# Fitting a nanobody to an acidic ferredoxin surface

How do you grip a surface where a large aromatic ring sits among acidic side chains and exposed backbone? The ring invites nonpolar packing, while its neighbours need water or polar partners. That is the problem posed by our target, the ferredoxin subunit of nitrite reductase and ring-hydroxylating dioxygenase from Hyphomicrobiales.

Here is the target: MRTMTVNWIGLCRLDDLPGDGMYAYEVGSKKLAVYLLDGKVYATDNVCTHAFALLTDGWLEDGLVECPLHGAQFDVTTGAVVRGPADCAVPVFETRIRDGLIEVRIDD

And here is our starting nanobody: QVQLVESGGALVQPGGSLRLSCAASGFTSSIYMMRWYRQAPGKEREWVAGIYADTGSTSYEDSVKGRFTISRDDARNTVYLQMNSLKPEDTAVYYCAKVTKLEFGRPETYWGQGTQVTVSS

This is the structural model for those sequences.
């Protein structure tokens, strides 16, 4: 039997974040990168699609996350590759802020 | 105090070559990168090339790929930009920058004073 389950997972309260930037979370076995930019929250997979490296170990500038290993850049709002050597997008996840709680949508 | 001093800017003819230098001194983080930027008159400053301190990996803006090479000499604490096949559109003030990583991935950028490159007959 297969079920389609939409799960909103609470990560933290918005007010608990020290400020704009990026934050690593693990939800089950998933490694997530969460980005706070001017009161808006975005989320991607935290593993660079070029090589095994965590995006939250890199740099975040002007909505672009830069992988620390070889400098691949991704648009955090869409996951799109902006600069190689990566050649495929990083997966993105829907987020919301509900009653001050940052939630991410994880589909089965 | 991080201090960056660029040198090597000059007037050259189209097709010519120049090597820019950026001597760095002062406080040093182990996690940083060095970048070159340029600013033409009436234009916004644009990124040209970068090199990561720990890996030595390099990256380039598309219009300079194959013509410009960023490199470093750790013994002299100096970063270079070798510019070949220069074109009039490369005319700009070139700036060296050191980018260190603050908490949560935020960059902190230190700038040099700039050096003028003019490509003209």

Numbering runs sequentially along each chain, without an antibody scheme. Every structure and binding effect here is a computed estimate that experiments would have to confirm.

At the outset, binder Ile31, Met33, Tyr52 and Lys101 gather around target Trp59. Binder Arg35 forms a salt bridge with target Glu61, and CDR3 hydrogen-bonds to the target's backbone. Each round mutates the best design so far, which I call the baseline.

## The edges of the tryptophan patch

We begin with p.Ser59Gly + p.Pro107Leu, and with these in place the target is predicted to be engaged worse than by the baseline. Binder Ser59 grazes target Arg83, and binder Pro107 rests against target Glu61. The variant has no reliable pose, so we cannot separate a more flexible CDR2 from added bulk in CDR3. We keep neither mutation.

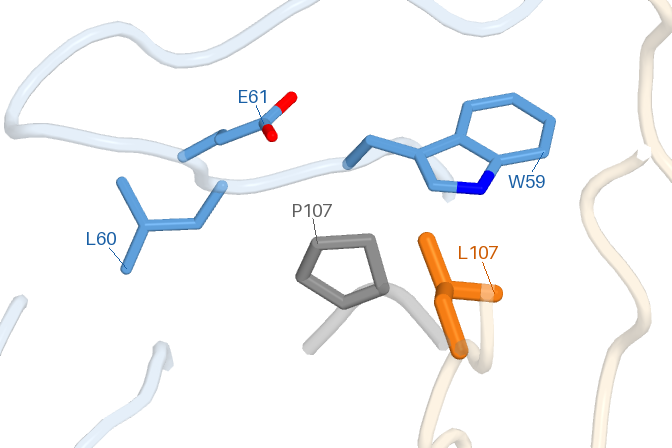
Here p.Pro107Leu is laid onto the earlier pose, with the old side chain gray, the new one orange, and target Trp59, Leu60 and Glu61 blue. Here and below, any dashes link polar atoms that lie close in one sampled model; a bond that most other predictions lack is treated as absent in the text.

Next we examine binding for p.Tyr32Ile, and the computed result is a large loss. Tyr32, in CDR1, only brushes target Trp59, yet with isoleucine no convincing complex emerges. So light a contact does not explain the loss; perhaps the ring supports the loop's own shape. Tyrosine stays.

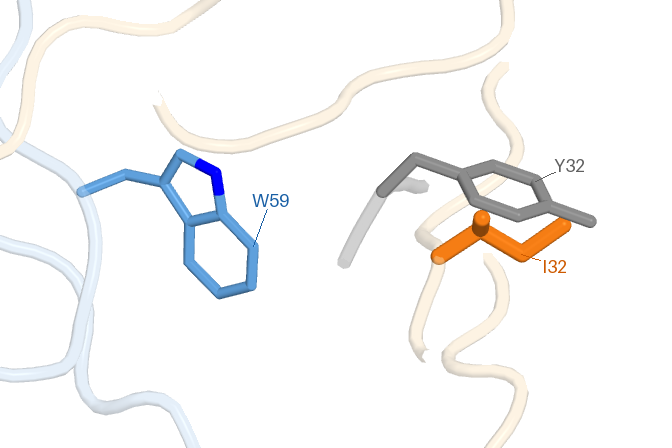
The p.Tyr32Ile mutation appears beside target Trp59.

As far as predicted binding goes, p.Thr100Ile + p.Arg106Glu is beneficial. Binder position 100 just reaches target Trp59, before and after. Binder Arg106 skims target Asp20 and Leu60, whereas the glutamate lies against target Glu61 and hydrogen-bonds to the backbone of Asp62, despite that residue's like charge.

The neighbours adjust too. Binder Lys101 and Gly105 gain hydrogen bonds to the backbones of target Gly58 and Asp20, respectively. Binder Phe104 lets go of target Gly21 and Met22, and binder Tyr52 of target Gly71. Neither mutation can take sole credit, and both enter the baseline.

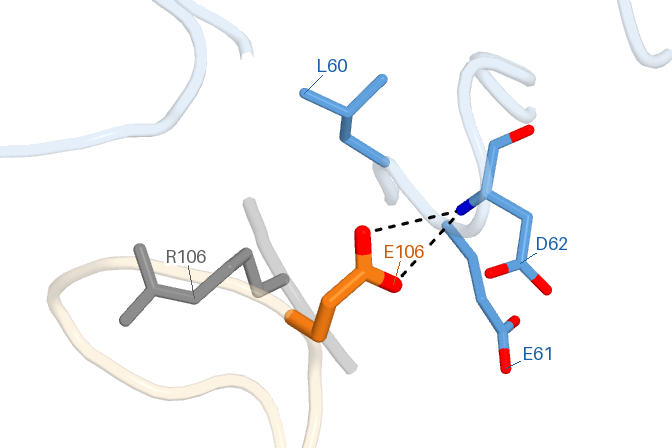
We see p.Arg106Glu near target Leu60, Glu61 and Asp62, with the old binder laid onto the new pose.

## CDR1 and CDR2

A quick look at p.Ile31Asp: it seems to hurt modelled binding. Binder Ile31 packs against target Trp59, while the aspartate variant sits differently, its new side chain just touching target Phe52. A short carboxylate is plausibly a poor replacement for hydrocarbon beside an indole ring, and we retain isoleucine.

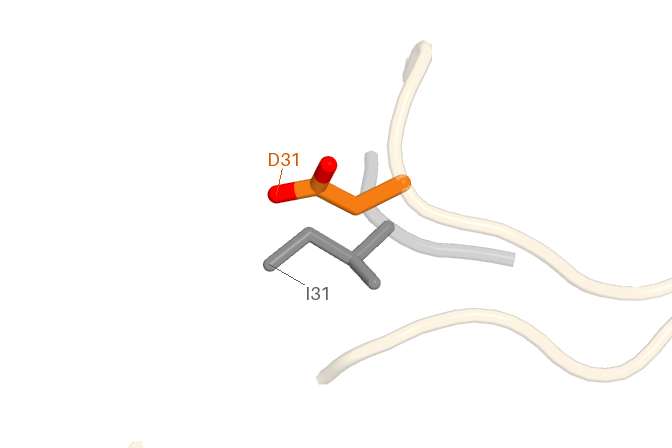
For p.Ile31Asp, the old binder is laid onto the new pose, with no target residue close enough to draw.

With p.Ser59Asp in place, predicted engagement is far worse than the baseline's. Binder Ser59 now lightly touches target His70 and Gly71, and the variant cannot be placed with confidence. A charge may be costly at this partly covered edge, although those faint contacts leave the cause open. Serine remains.

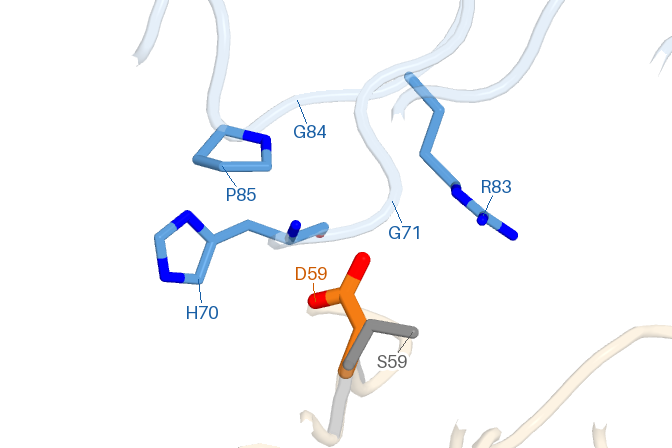
Target His70, Gly71, Arg83, Gly84 and Pro85 are drawn around p.Ser59Asp.

For p.Tyr52Val, the binding prediction comes back as a large loss. Binder Tyr52 does two jobs, packing against target Trp59 and Pro68 and hydrogen-bonding to target Glu66. Valine has neither the reach nor the hydroxyl, which probably explains why no dependable pose results. We keep the tyrosine.

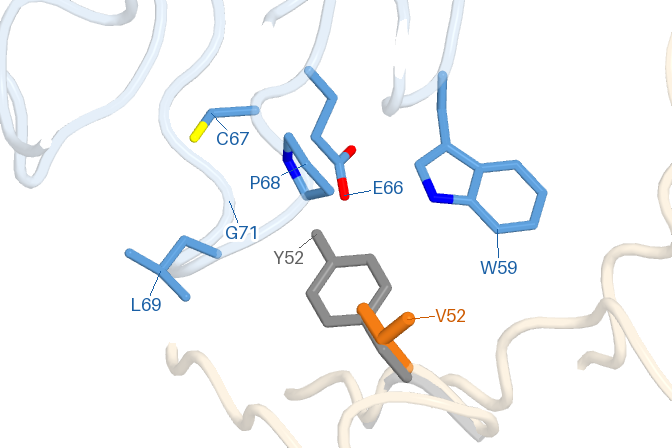
On the earlier pose, p.Tyr52Val is shown with target residues including Trp59, Glu66 and Pro68.

## CDR3 along the target's strand

In terms of computed binding, p.Glu106Asp is beneficial. Like the glutamate, binder Asp106 packs against target Glu61 and bonds to the backbone of target Asp62, close to its negative charge. The side chain is one methylene shorter, but the unchanged contacts do not explain the gain. Asp106 goes forward.

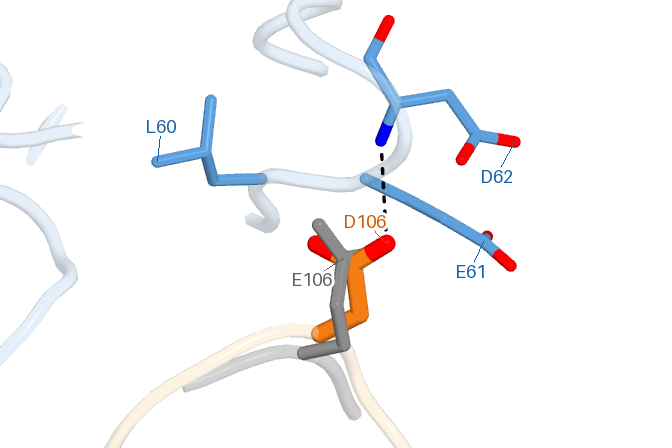
The p.Glu106Asp mutation lies beside target Leu60, Glu61 and Asp62.

A quick pass on p.Pro107Val: it seems about neutral for predicted binding. Valine keeps proline's contacts with target Trp59 and Glu61 and adds Leu60. Binder Phe104 trades target Gly19 for Tyr23 and a backbone bond with Met22. Meanwhile, binder Gly105 loses its bond to target Asp20, binder Asp106 leaves target Glu61, and binder Arg35 nears the like charge of target Arg83. These shifts may cancel, and the baseline keeps proline.

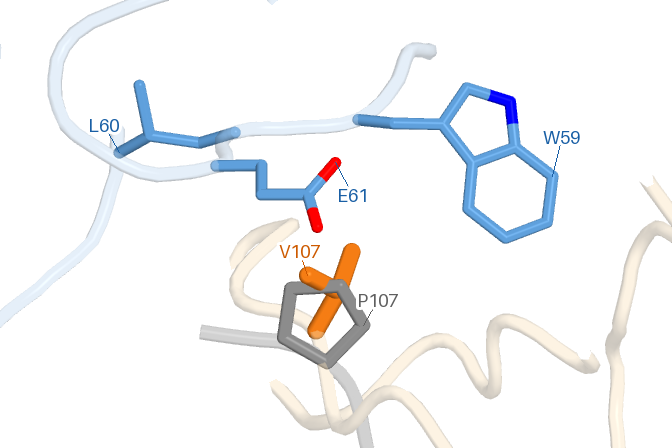
Here is p.Pro107Val with target Trp59, Leu60 and Glu61.

With p.Pro107His instead, the target is expected to be held far less well. Proline's packing against target Trp59 and Glu61 gives way to a complex with no trustworthy pose. Since valine is tolerated, I would suspect histidine's size or polarity more than the loss of proline's rigidity. The baseline stands.

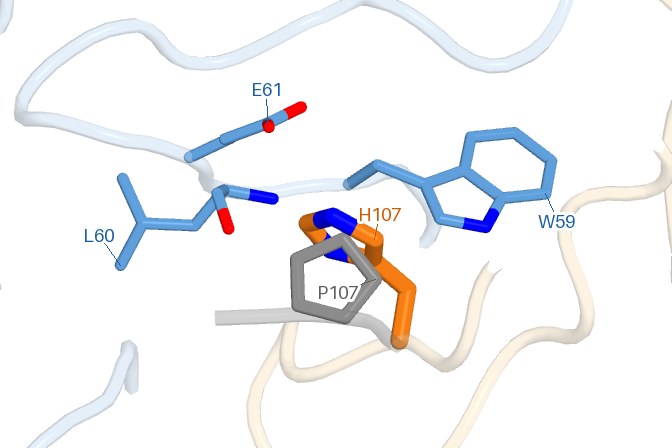
Target Trp59, Leu60 and Glu61 accompany p.Pro107His.

## Contacts across the three loops

Now we examine p.Tyr32Ala + p.Ser57Arg + p.Phe104Ser, and find a large loss in predicted binding. In the baseline, binder Tyr32 brushes target Trp59, binder Ser57 skims target Pro68 and Leu69, and binder Phe104 covers target Pro18 and Gly19. The variant has no clear placement and is dropped. Removing two aromatic rings could be responsible, but the arginine may contribute.

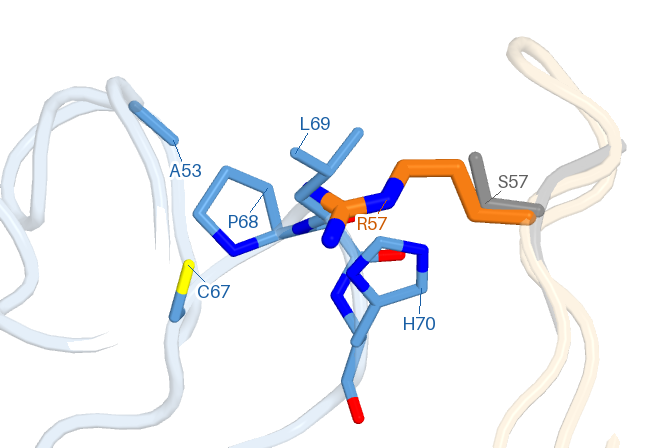
The p.Ser57Arg mutation is laid onto the earlier pose near target Cys67, Pro68, Leu69 and His70.

As far as modelled binding goes, p.Lys101Tyr is detrimental. Binder Lys101 lies against target Trp59 and hydrogen-bonds to the backbones of target Asp57 and Gly58. The tyrosine, in a different pose, contacts target Thr49 through Phe52 and bonds to the Thr49 backbone. Lysine's slender chain and terminal amine appear better matched to the original site, and it stays.

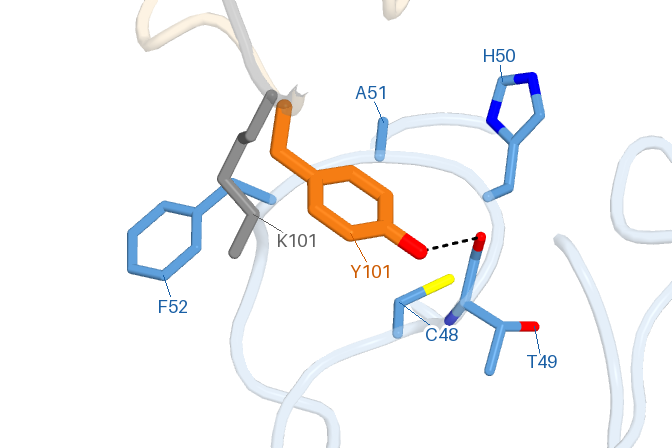
We see p.Lys101Tyr with target Cys48 through Phe52, the old binder laid onto the new pose.

Briefly, p.Met33Leu + p.Tyr52Leu: the pair seems to hurt computed binding badly. Both original residues press on target Trp59, and the tyrosine also meets target Pro68 and hydrogen-bonds to Glu66 and the Cys67 backbone. No reliable pose survives, so we discard the pair. Leucine's side chain cannot make those bonds, echoing valine at this position, but the methionine's share is unknown.

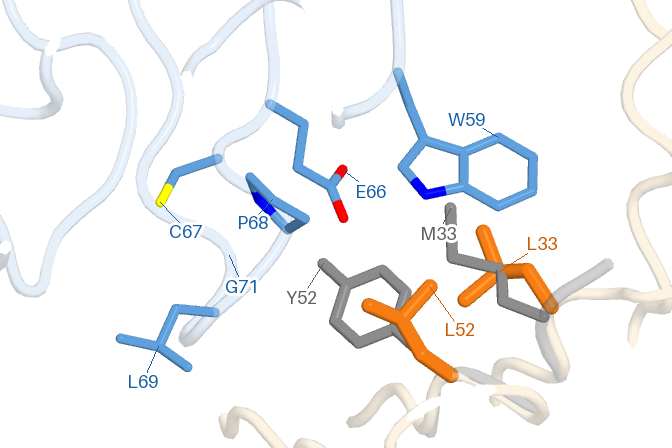
On the earlier pose, p.Met33Leu + p.Tyr52Leu appears with target residues including Trp59, Glu66, Cys67 and Pro68.

With p.Ile31Thr + p.Lys101Pro in place, predicted engagement falls far below the baseline. Both replaced residues pack against target Trp59, and the variant's placement is uncertain. Threonine offers less nonpolar surface, while proline constrains the loop and cannot donate lysine's hydrogen bonds to target Asp57 and Gly58. Either could matter, and neither is kept.

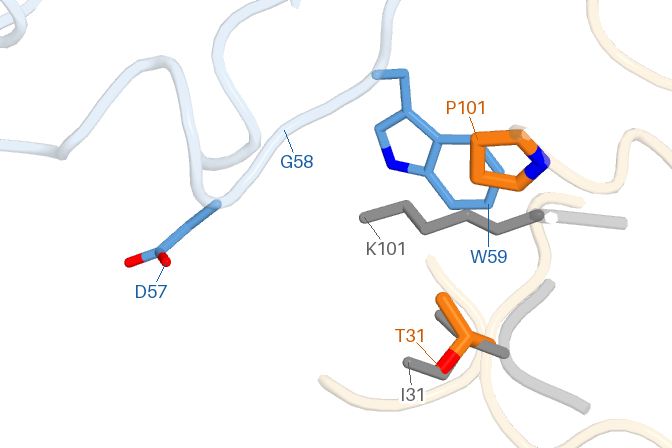
Here p.Ile31Thr + p.Lys101Pro is laid onto the earlier pose beside target Asp57, Gly58 and Trp59.

For p.Ser57Asp + p.Asp106Arg + p.Pro107Val, the computed result is a gain in binding over the baseline. Binder position 57 stays peripheral, now grazing only target Leu69. Binder position 106 turns from target Glu61 and Asp62 to pack against Asp20 and Gly21, bonding to the Asp20 backbone. Valine again adds contact with target Leu60.

Binder Phe104 shifts from target Gly19 to Gly21 and regains its backbone bond with Met22. Binder Gly105 loses its bond to target Asp20, and binder Arg35 approaches target Arg83. Valine alone is about neutral, so the gain presumably involves the other mutations or their combination. All three go forward.

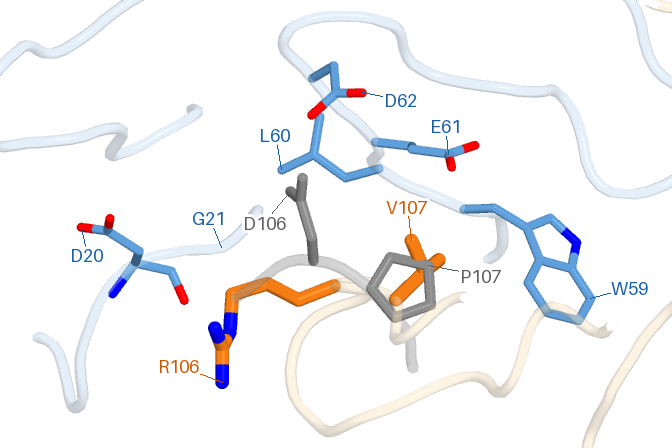
The p.Asp106Arg + p.Pro107Val pair is drawn with target Asp20, Gly21 and Trp59 through Asp62.

For predicted binding, p.Tyr32Asn + p.Met33Leu + p.Phe104Met is strongly detrimental. Binder Tyr32 grazes target Trp59, and binder Met33 packs against it. Binder Phe104 rests on target Pro18, Gly21 and Tyr23 while pairing backbones with Met22. Flexible methionine may replace that flat ring poorly, but with three mutations and no credible pose we cannot assign the blame. The baseline holds.

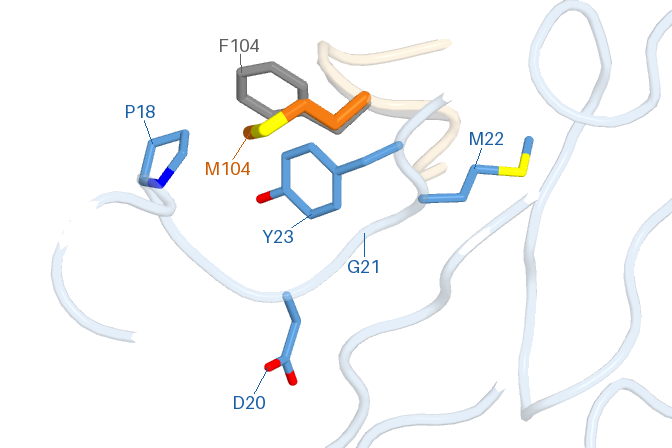
Target Pro18 and Asp20 through Tyr23 are shown around p.Phe104Met.

## CDR3 between two target segments

A quick look at p.Val107Tyr: it seems to hurt predicted binding severely. Binder Val107 nestles against target Trp59, Leu60 and Glu61, whereas tyrosine yields no dependable complex. Together with the histidine result, this suggests too little room for an aromatic ring. Valine stays.

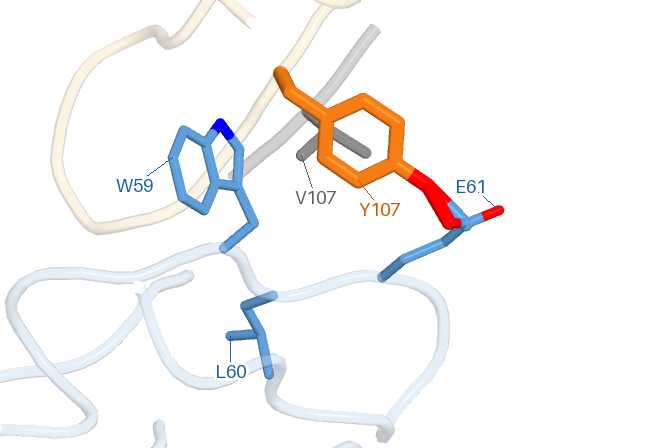
The p.Val107Tyr mutation appears with target Trp59, Leu60 and Glu61.

With p.Arg106Gln in place, the target is predicted to be engaged about as well as by the baseline. Glutamine preserves the packing against target Asp20 and Gly21 and the bond to the Asp20 backbone. Positive charge therefore looks dispensable here, though the baseline retains arginine.

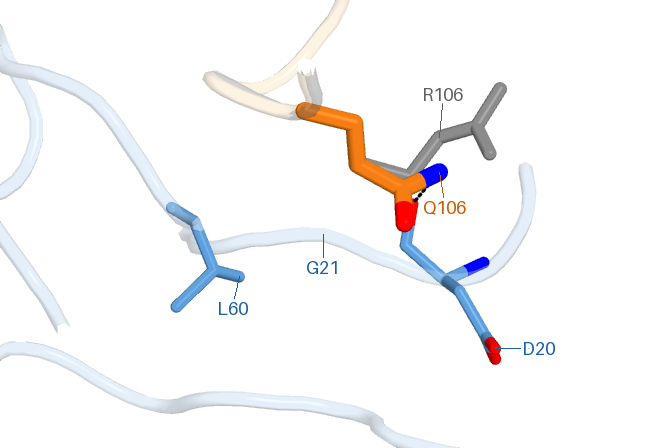
Here is p.Arg106Gln beside target Asp20, Gly21 and Leu60.

We examine p.Lys101Leu + p.Gly105Phe, and modelled binding shows a large loss. Leucine cannot reproduce lysine's hydrogen bonds to target Asp57 and Gly58. Binder Gly105 pairs backbones with target Leu60, a close approach that a phenyl ring might obstruct. Without a reliable pose both explanations remain inferences, and we set the pair aside.

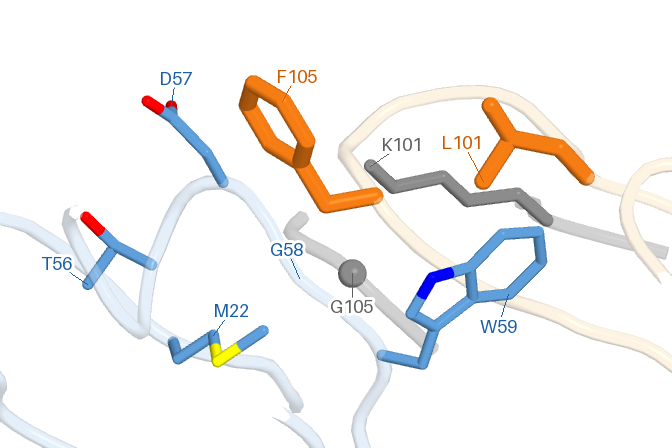
On the earlier pose, p.Lys101Leu + p.Gly105Phe is shown with target Met22 and Thr56 through Trp59.

As far as computed binding goes, p.Ile100Leu + p.Arg106Ile is roughly neutral. Binder position 100 still only brushes target Trp59. Binder Ile106 lacks arginine's hydrogen bond but keeps the packing against target Asp20 and Gly21 and adds Leu60, while binder Lys101 loses its bond to target Gly58. Extra packing may offset the lost bonds. The baseline is unchanged.

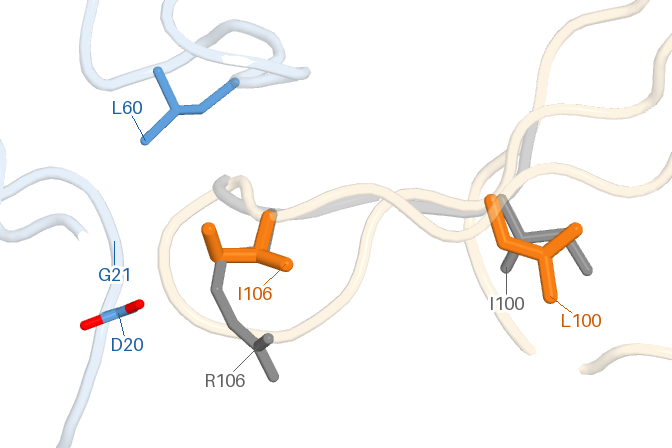
Target Asp20, Gly21 and Leu60 are drawn with p.Ile100Leu + p.Arg106Ile.

## The whole interface

The best design overall comes from round fourteen: QVQLVESGGALVQPGGSLRLSCAASGFTSSIYMMRWYRQAPGKEREWVAGIYADTGDTSYEDSVKGRFTISRDDARNTVYLQMNSLKPEDTAVYYCAKVIKLEFGRVETYWGQGTQVTVSS

It differs from the start by p.Ser57Asp + p.Thr100Ile + p.Pro107Val, with position 106 back at arginine. Its predicted binding is far better than the start's, and the modelled interface carries moderate confidence.

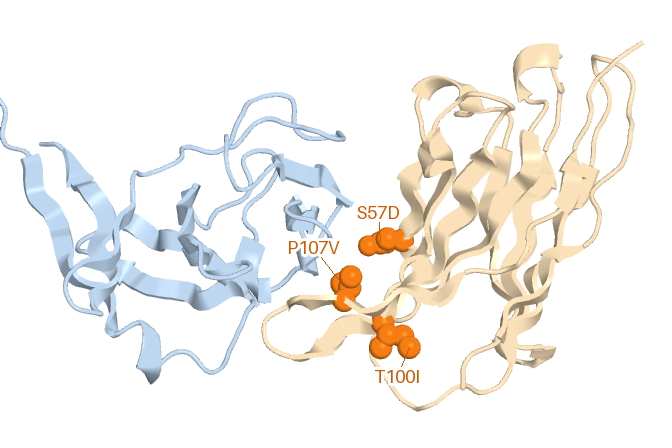
The final complex shows the target in pale blue and the binder in pale orange, with side chains that differ from the start as orange spheres.

So what does this target want? The predictions favor nonpolar packing around target Trp59, supplied by binder Ile31, Met33, Tyr52, Val99, Lys101 and Val107. Two of these also have useful polar tips: the tyrosine bonds to target Glu66, and the lysine to the target's backbone. Binder Arg35 forms salt bridges with target Glu61 and Glu66, binder Thr109 bonds to that same Glu61, and binder Trp47 meets target Arg83, although no round tests these three.

In CDR3, the predictions favor a compact proline or valine at 107 and allow varied chemistry at 106. They support keeping Phe104 and Gly105, which pair with the target's backbone, though both are mutated only alongside other residues. They argue against aromatic rings at binder positions 101 and 107, aspartate at 31 or 59, and aliphatic replacements for Tyr52 or Tyr32, even though Tyr32 hardly reaches the target.